# Swapping side chains on a minibinder for peptide deformylase

Our target was peptide deformylase from Chlamydiota.

Target sequence: MILPLVYYGNAILRTRSKEVLEINTEIKQLIADMVETMDSNNGVGLAAIQVGKPLRIFIVRPLLEKENTETYLGEVEVYINPKILKITSETDIMSEGCLSLPQLHSDVERPIAIQIEALDINGKKISKKLEGFHARELMHENDHLNGVLFIDRLTAKKRKEVEPQLKEIKEKYN

Starting binder: VRRALFESFEEADEEYRRAEEEFGGYIEEIKEALRRGDREEAVRILNEAAKEAKDAREAEVLKAFVLGDLFGG

Computed backbone of the complex, before any changes:
Amino acid sequence: MILPLVYYGNAILRTRSKEVLEINTEIKQLIADMVETMDSNNGVGLAAIQVGKPLRIFIVRPLLEKENTETYLGEVEVYINPKILKITSETDIMSEGCLSLPQLHSDVERPIAIQIEALDINGKKISKKLEGFHARELMHENDHLNGVLFIDRLTAKKRKEVEPQLKEIKEKYN
Amino acid sequence: VRRALFESFEEADEEYRRAEEEFGGYIEEIKEALRRGDREEAVRILNEAAKEAKDAREAEVLKAFVLGDLFGG
């Protein structure tokens, strides 16, 4: 089922999400609904808080590269109770957007690479070292679990520049 | 660990603006595909545009620009 998105201006987006204690049928159904909701909105990442569920779950549909630099959409990855263990000191700057902030994009500085642990949908522990766009997708979604939006990571100049659009989003969707 | 694409926000802003100007036709086709809900077509068009890039860096900048429209989180 496609679930309603939560938009910027709703205080729930600033909530610290709680750990999942049991991966039961309700959790698996929520994840399936999140995938449908993300895909129907052309997203490549979604956190449970963005559909009004303050649980430590996010999904990504990673953007991967083949030989010859061809980009493709991968299979959905599920992260339950994720924990970023390490980040690089080296950073990169890339444009980010968010389904909860429609049509708003700005450049965000983040670490180039991470090491992350989580549970998959079957409760199995996973551990990954990721870099580039894939790592950035995970860091973006992990921020949502801590009530952090990408606009919180902008420079003061960029943050001021997007203020008119933020006001429009808050008025339109709340 | 891959190398940083941009060393400053000023460089990122300029390079993104340049890519939007140079690849405007492709970017509009990508936006139209996304409006139809066709992310696979949007990625296919992105790959076509990247083949027209003068070098690997220009292709990476274009991909970084377009991926902002695909972020949903």

Every structure and every effect on binding that I describe came from a prediction model, so take them as presumably reasonable guesses, with nothing measured.

## The N-terminal loop and the helices

We began with R2Y+L67K, and predicted affinity for the target improved. In the binder's N-terminal loop, R2 had rested against the target's E131 and G132, with a backbone hydrogen bond to E131. Tyrosine gave up that bond, but hydrogen-bonded to the target's D92 and spread over D92, I112, E131 and G132. In helix 3, lysine kept the leucine's contacts with the target's L63 and F133 and added a salt bridge to its E65. Lysine suits such a spot, having a greasy stem and a charged tip. Either swap could have been responsible, and both went into the running best.

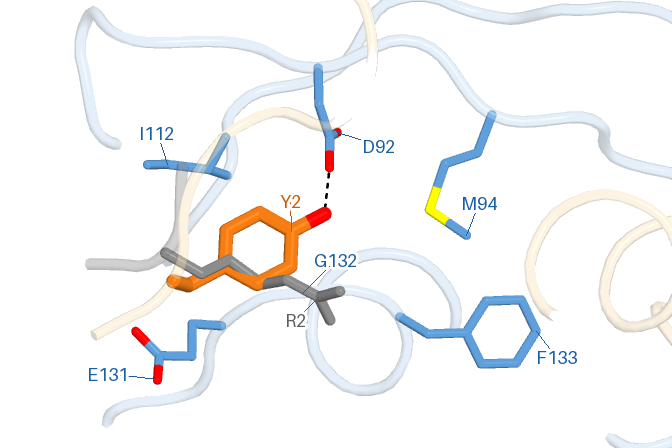
R2Y near the target's D92, I112, E131 and G132, with the old side chain gray, the new one orange and target residues blue. Each close-up shows one of several predicted models, with close polar atoms joined by dashes; the text counts only contacts that most of the models share.

In step two, the binder bearing S8W+N47T was predicted to underperform the running best by a wide margin. The model could not place it reliably, so I have only the old contacts to go on. The binder's S8, in the loop, had just grazed the target's I93, while N47, in helix 2, had touched the target's E70 and T71 and hydrogen-bonded to the T71 backbone. Perhaps threonine was too short for that bond, or tryptophan too bulky for the loop. Both were dropped.

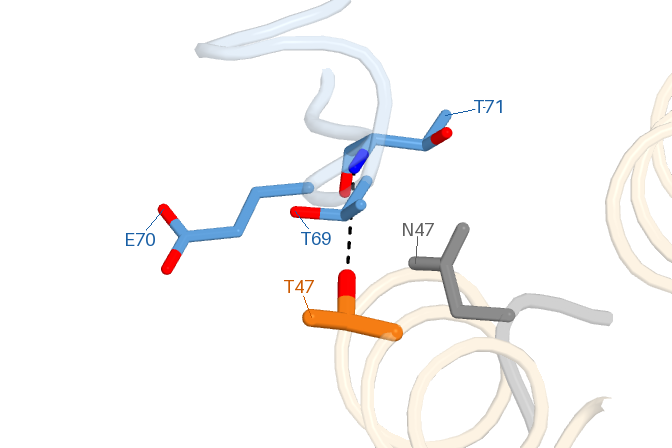
N47T beside the target's T69, E70 and T71.

Introduced into the running best, E7K produced no net change in predicted binding. Glutamate and lysine alike only brushed the target's I93, so reversing this loop residue's charge apparently had little to act on. E7 stayed for the time being.

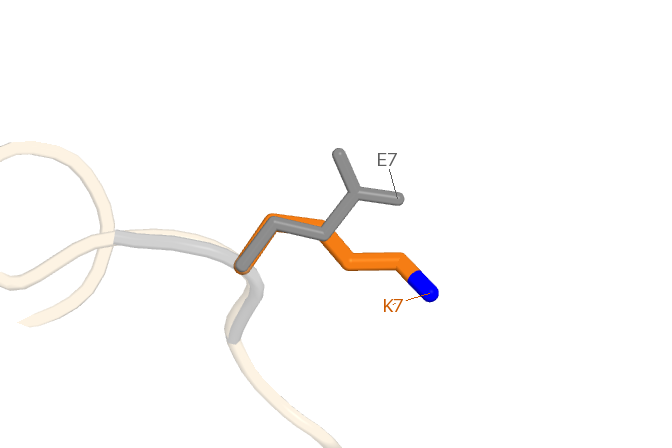
E7K, with no target residue close enough to be drawn.

The way I read the prediction, Y2H+L70N was a large loss for binding. Again no trustworthy complex emerged. Histidine replaced the tyrosine that had covered the target's D92 and I112, and polar asparagine replaced a helix 3 leucine that had leaned on the target's L63. Asparagine also favors helices less than leucine does, so the binder's own fold may have suffered. I could not separate the two effects, and neither swap was kept.

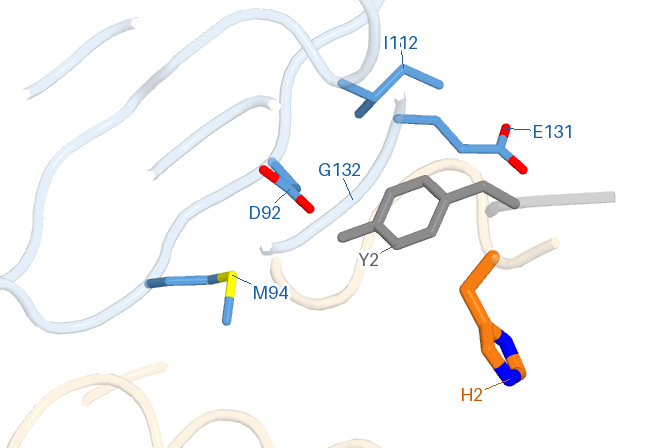
Y2H among the target's D92, I112, E131 and G132.

## The C-terminal tail

Step five was G73M, after which computed affinity improved. In the running best, the binder's terminal glycine had hardly reached the target's L99. Methionine lay against the target's E96, F133, E137 and H140 and made a backbone hydrogen bond with G97. Nearby, the binder's G68 also bonded to the target's G97, and D69 to its S95. There were costs: the binder's G68 lost its bond to the target's H105, R39 its bond to G43, and L70 its contact with L63. I infer that a long, flexible, nonpolar side chain filled space that glycine had left empty. M73 was carried forward.

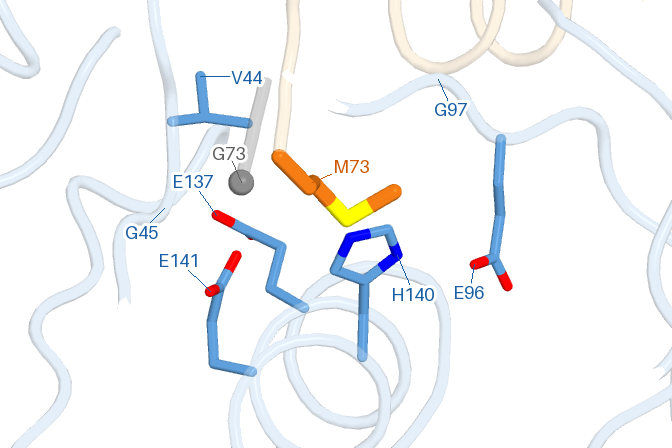
G73M surrounded by target residues including E96, G97, E137 and H140.

Next, the binder bearing E7K+G72P outperformed the running best in the prediction. Proline preserved the glycine's backbone hydrogen bond with the target's V44 and set its ring against C98 and L99. The binder's M73 now also reached the target's R136, and R39 regained its bond to the target's G43. K7 made no lasting contact, and that swap alone had been neutral earlier, so proline was the likelier cause. It added nonpolar surface and probably stiffened the tail. Both swaps joined the running best.

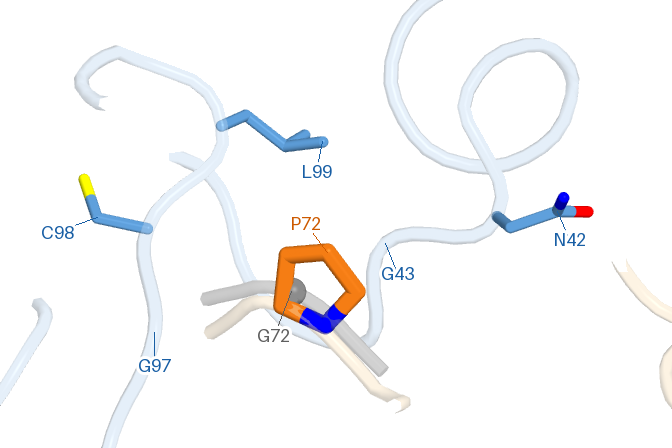
G72P next to the target's G43, G97, C98 and L99.

## Helix 2 and the edges of the interface

Placed in the running best, R39K left predicted binding essentially where it was. At this helix 2 position, arginine had formed a salt bridge with the target's D39, touched N42 and hydrogen-bonded to the G43 backbone, all while sitting near the like charge of the target's R61. Lysine reproduced nearly all of that, including the awkward neighbor. Either positive side chain seemed to serve, and arginine stayed.

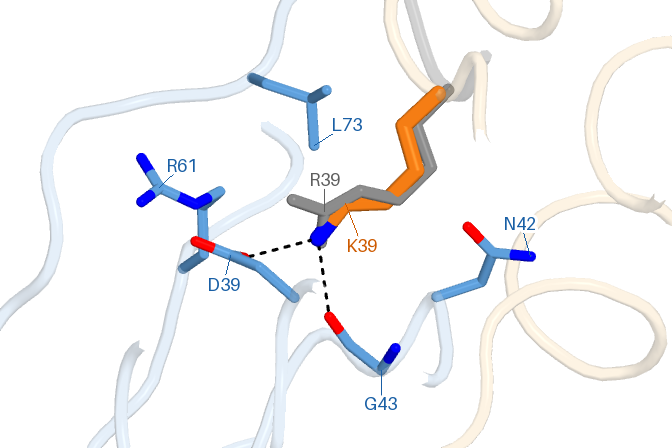
R39K with the target's D39, N42, G43 and R61.

As I see it, step eight, V1G+R39K, was a non-event for modelled binding. The binder's first residue only skimmed the target's E131, whether valine or glycine, and lysine again stood in for arginine. The binder's E40 picked up contact with the target's L73, to no evident benefit. We kept neither swap.

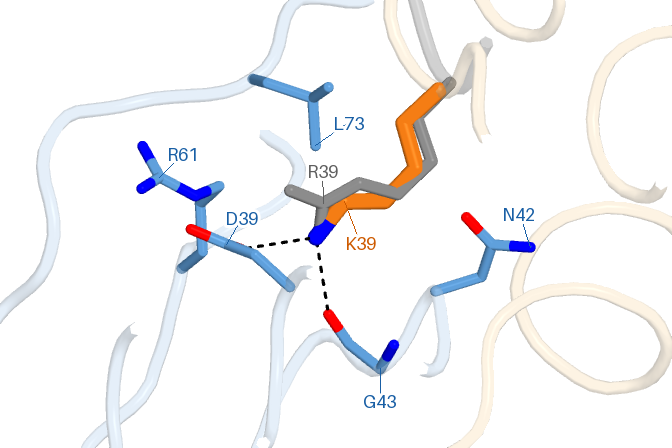
R39K near the target's D39, N42, G43, R61 and L73.

Expected affinity after R18E+D55S was unchanged. The binder's position 18, in helix 1, and position 55, in a loop, had no persistent contact with the target before or after. Elsewhere the binder's F6 settled against the target's I93, and K63 against E65, but these shifts made no apparent difference. The pair was set aside.

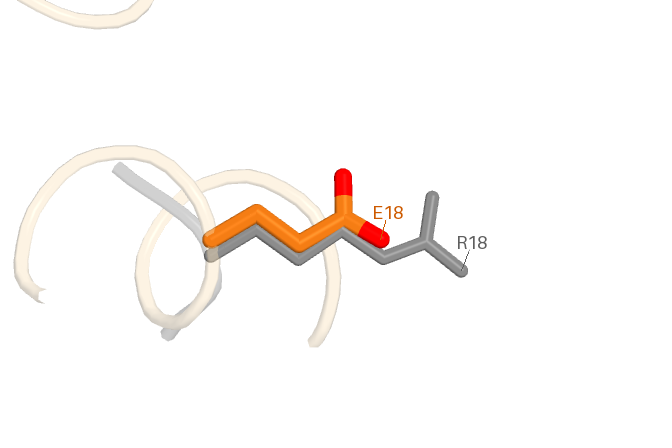
R18E, with no target residue near enough to appear.

The binder bearing S8T was computed to perform like the running best. Threonine, like serine, made only glancing contact with the target's I93. So this loop position accepted an extra methyl group, though that could not tell us whether tryptophan had caused the trouble in step two. Serine remained.

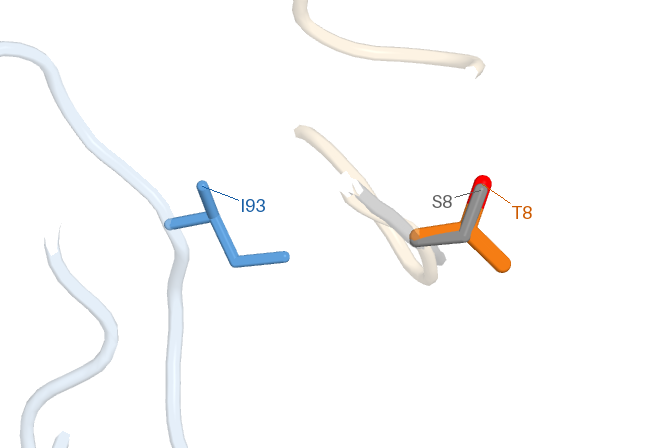
S8T beside the target's I93.

Added to the running best, R39K+E40Y brought no net change in predicted binding. Lysine held the salt bridge to the target's D39, but now bonded to that residue's backbone and touched L73, leaving N42, G43 and R61. Next door in helix 2, tyrosine rested on the target's L73, which glutamate had scarcely met. The gains and losses may have cancelled, or this edge may simply have mattered little. Neither swap was retained.

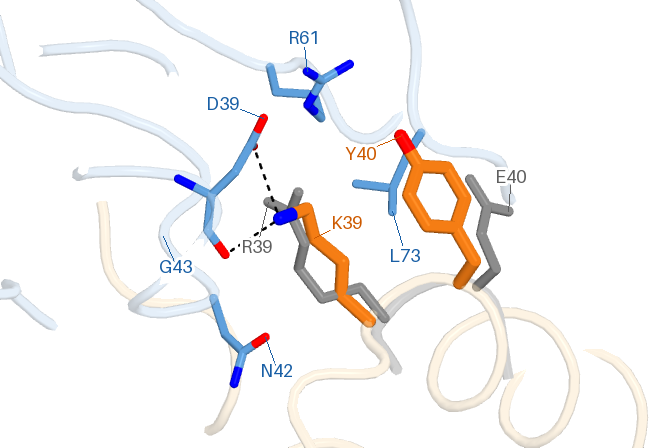
R39K+E40Y facing the target's D39, N42, G43, R61 and L73.

## Helix 1 and the surrounding contacts

To my eye, L34P+E60D was a heavy loss for predicted binding. In helix 1, the binder's L34 had both touched the target's N42 and made a backbone hydrogen bond to it. Proline kept the touch but lost the bond, and the binder's R39 no longer nestled against the target's D39. In helix 3, aspartate withdrew from the like charge of the target's E65, which by itself should have been harmless. I suspect proline, which lacks a backbone NH and tends to distort helices, but it was never tested alone. Both swaps were discarded.

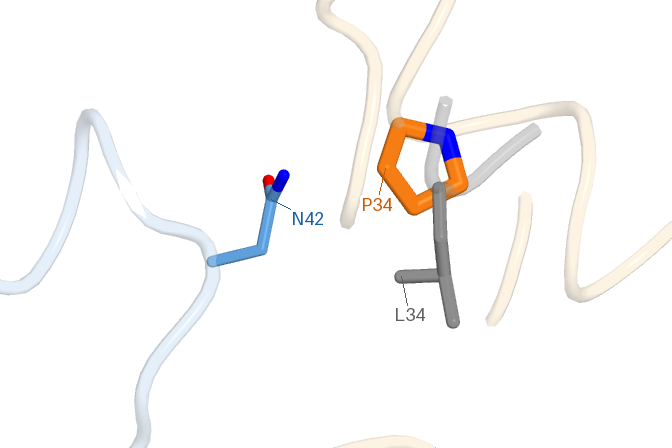
L34P next to the target's N42.

After A12L+G37I, modelled affinity was about the same. In helix 1, leucine reached the target's I93, M94 and D107, where alanine had made only faint contact. In the loop after that helix, isoleucine met the target's S40, whereas glycine had brushed N42. Meanwhile the binder's Y16 lost its bond to the target's S95 and its contact with D107, and the binder's V43 left the target's L73. The added bulk seemed to trade old contacts for new ones, and the running best stood.

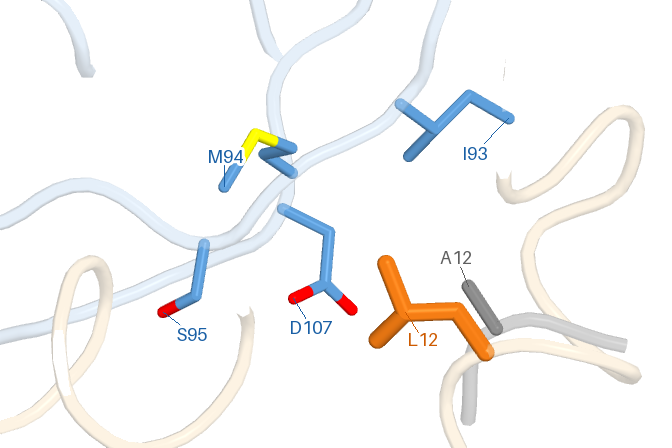
A12L against the target's I93, M94, S95 and D107.

The binder bearing Y16A+E40I matched the running best in the prediction. In helix 1, tyrosine had lain across the target's S95 and D107 and hydrogen-bonded to the S95 backbone, and alanine did none of this. Isoleucine in helix 2 only skimmed the target's L73, so it offered no obvious compensation. Y16 apparently mattered less than its contacts suggested. We did not take these swaps forward.

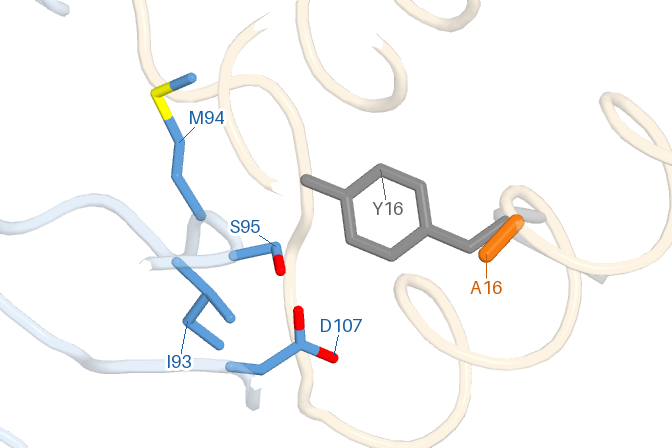
Y16A opposite the target's I93, M94, S95 and D107.

Introduced into the running best, Y16F+L34K produced a loss in predicted binding. Phenylalanine still touched the target's D107 but, with no hydroxyl, lost the bond to S95. Lysine kept the backbone bond to the target's N42 but no longer sat snugly against it. Since removing the whole ring at position 16 had been tolerated, I lean toward position 34 as the cause, although this pair could not prove it. Both were rejected.

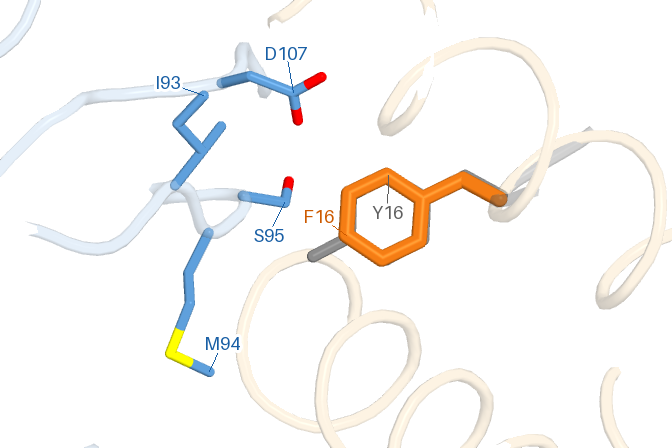
Y16F near the target's I93, M94, S95 and D107.

My reading of Y2N+D69E was a non-event for predicted binding. Asparagine gave up tyrosine's bond to the target's D92 and only grazed E90, I112 and E131. In helix 3, glutamate kept aspartate's hydrogen bonds to the target's S95 and H105 and lay more closely along S95. Either that made up for the tyrosine, or the tyrosine was dispensable, which would point to L67K in step one and L70N in step four. The running best was left as it was.

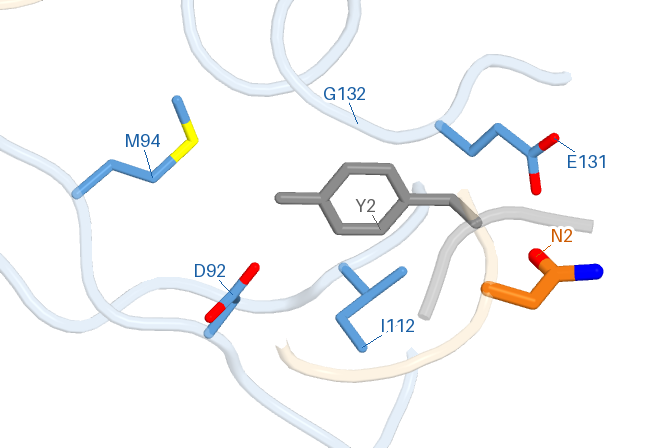
Y2N near the target's D92, I112, E131 and G132.

## The interface as a whole

The best design overall came from step six and carried R2Y+E7K+L67K+G72P+G73M. It was predicted to bind far better than the starting binder, and the model was confident in its interface.

Its sequence: VYRALFKSFEEADEEYRRAEEEFGGYIEEIKEALRRGDREEAVRILNEAAKEAKDAREAEVLKAFVKGDLFPM

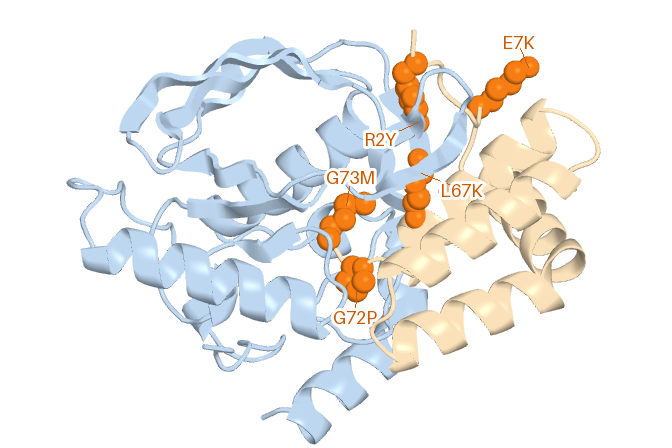
The whole final complex, with the target pale blue, the binder pale orange and the side chains that differ from the start as orange spheres.

So what did this target want? Most clearly, the predictions favored a filled-out binder tail: a long nonpolar side chain at 73 against the target's F133, E137 and H140, and probably proline at 72 against C98 and L99, with backbone bonds to the target's G97 and V44. They were also consistent with lysine at binder position 67 pairing with the target's E65, either positive residue at 39 facing its D39, and an acidic residue at 69 bonding to its S95 and H105. The binder's Y2 and Y16 made good-looking contacts, yet each could be replaced, alongside another swap, without a predicted cost.

The predictions also favored leaving the binder's L34, N47 and L70 alone, with the caution that each was changed only in a pair. I would avoid proline or lysine at 34, threonine at 47, asparagine at 70 and, on equally indirect evidence, tryptophan at 8. Extra bulk at 12, 37 and 40, and charge changes at 7, 18 and 55, brought no evident gain in predicted binding.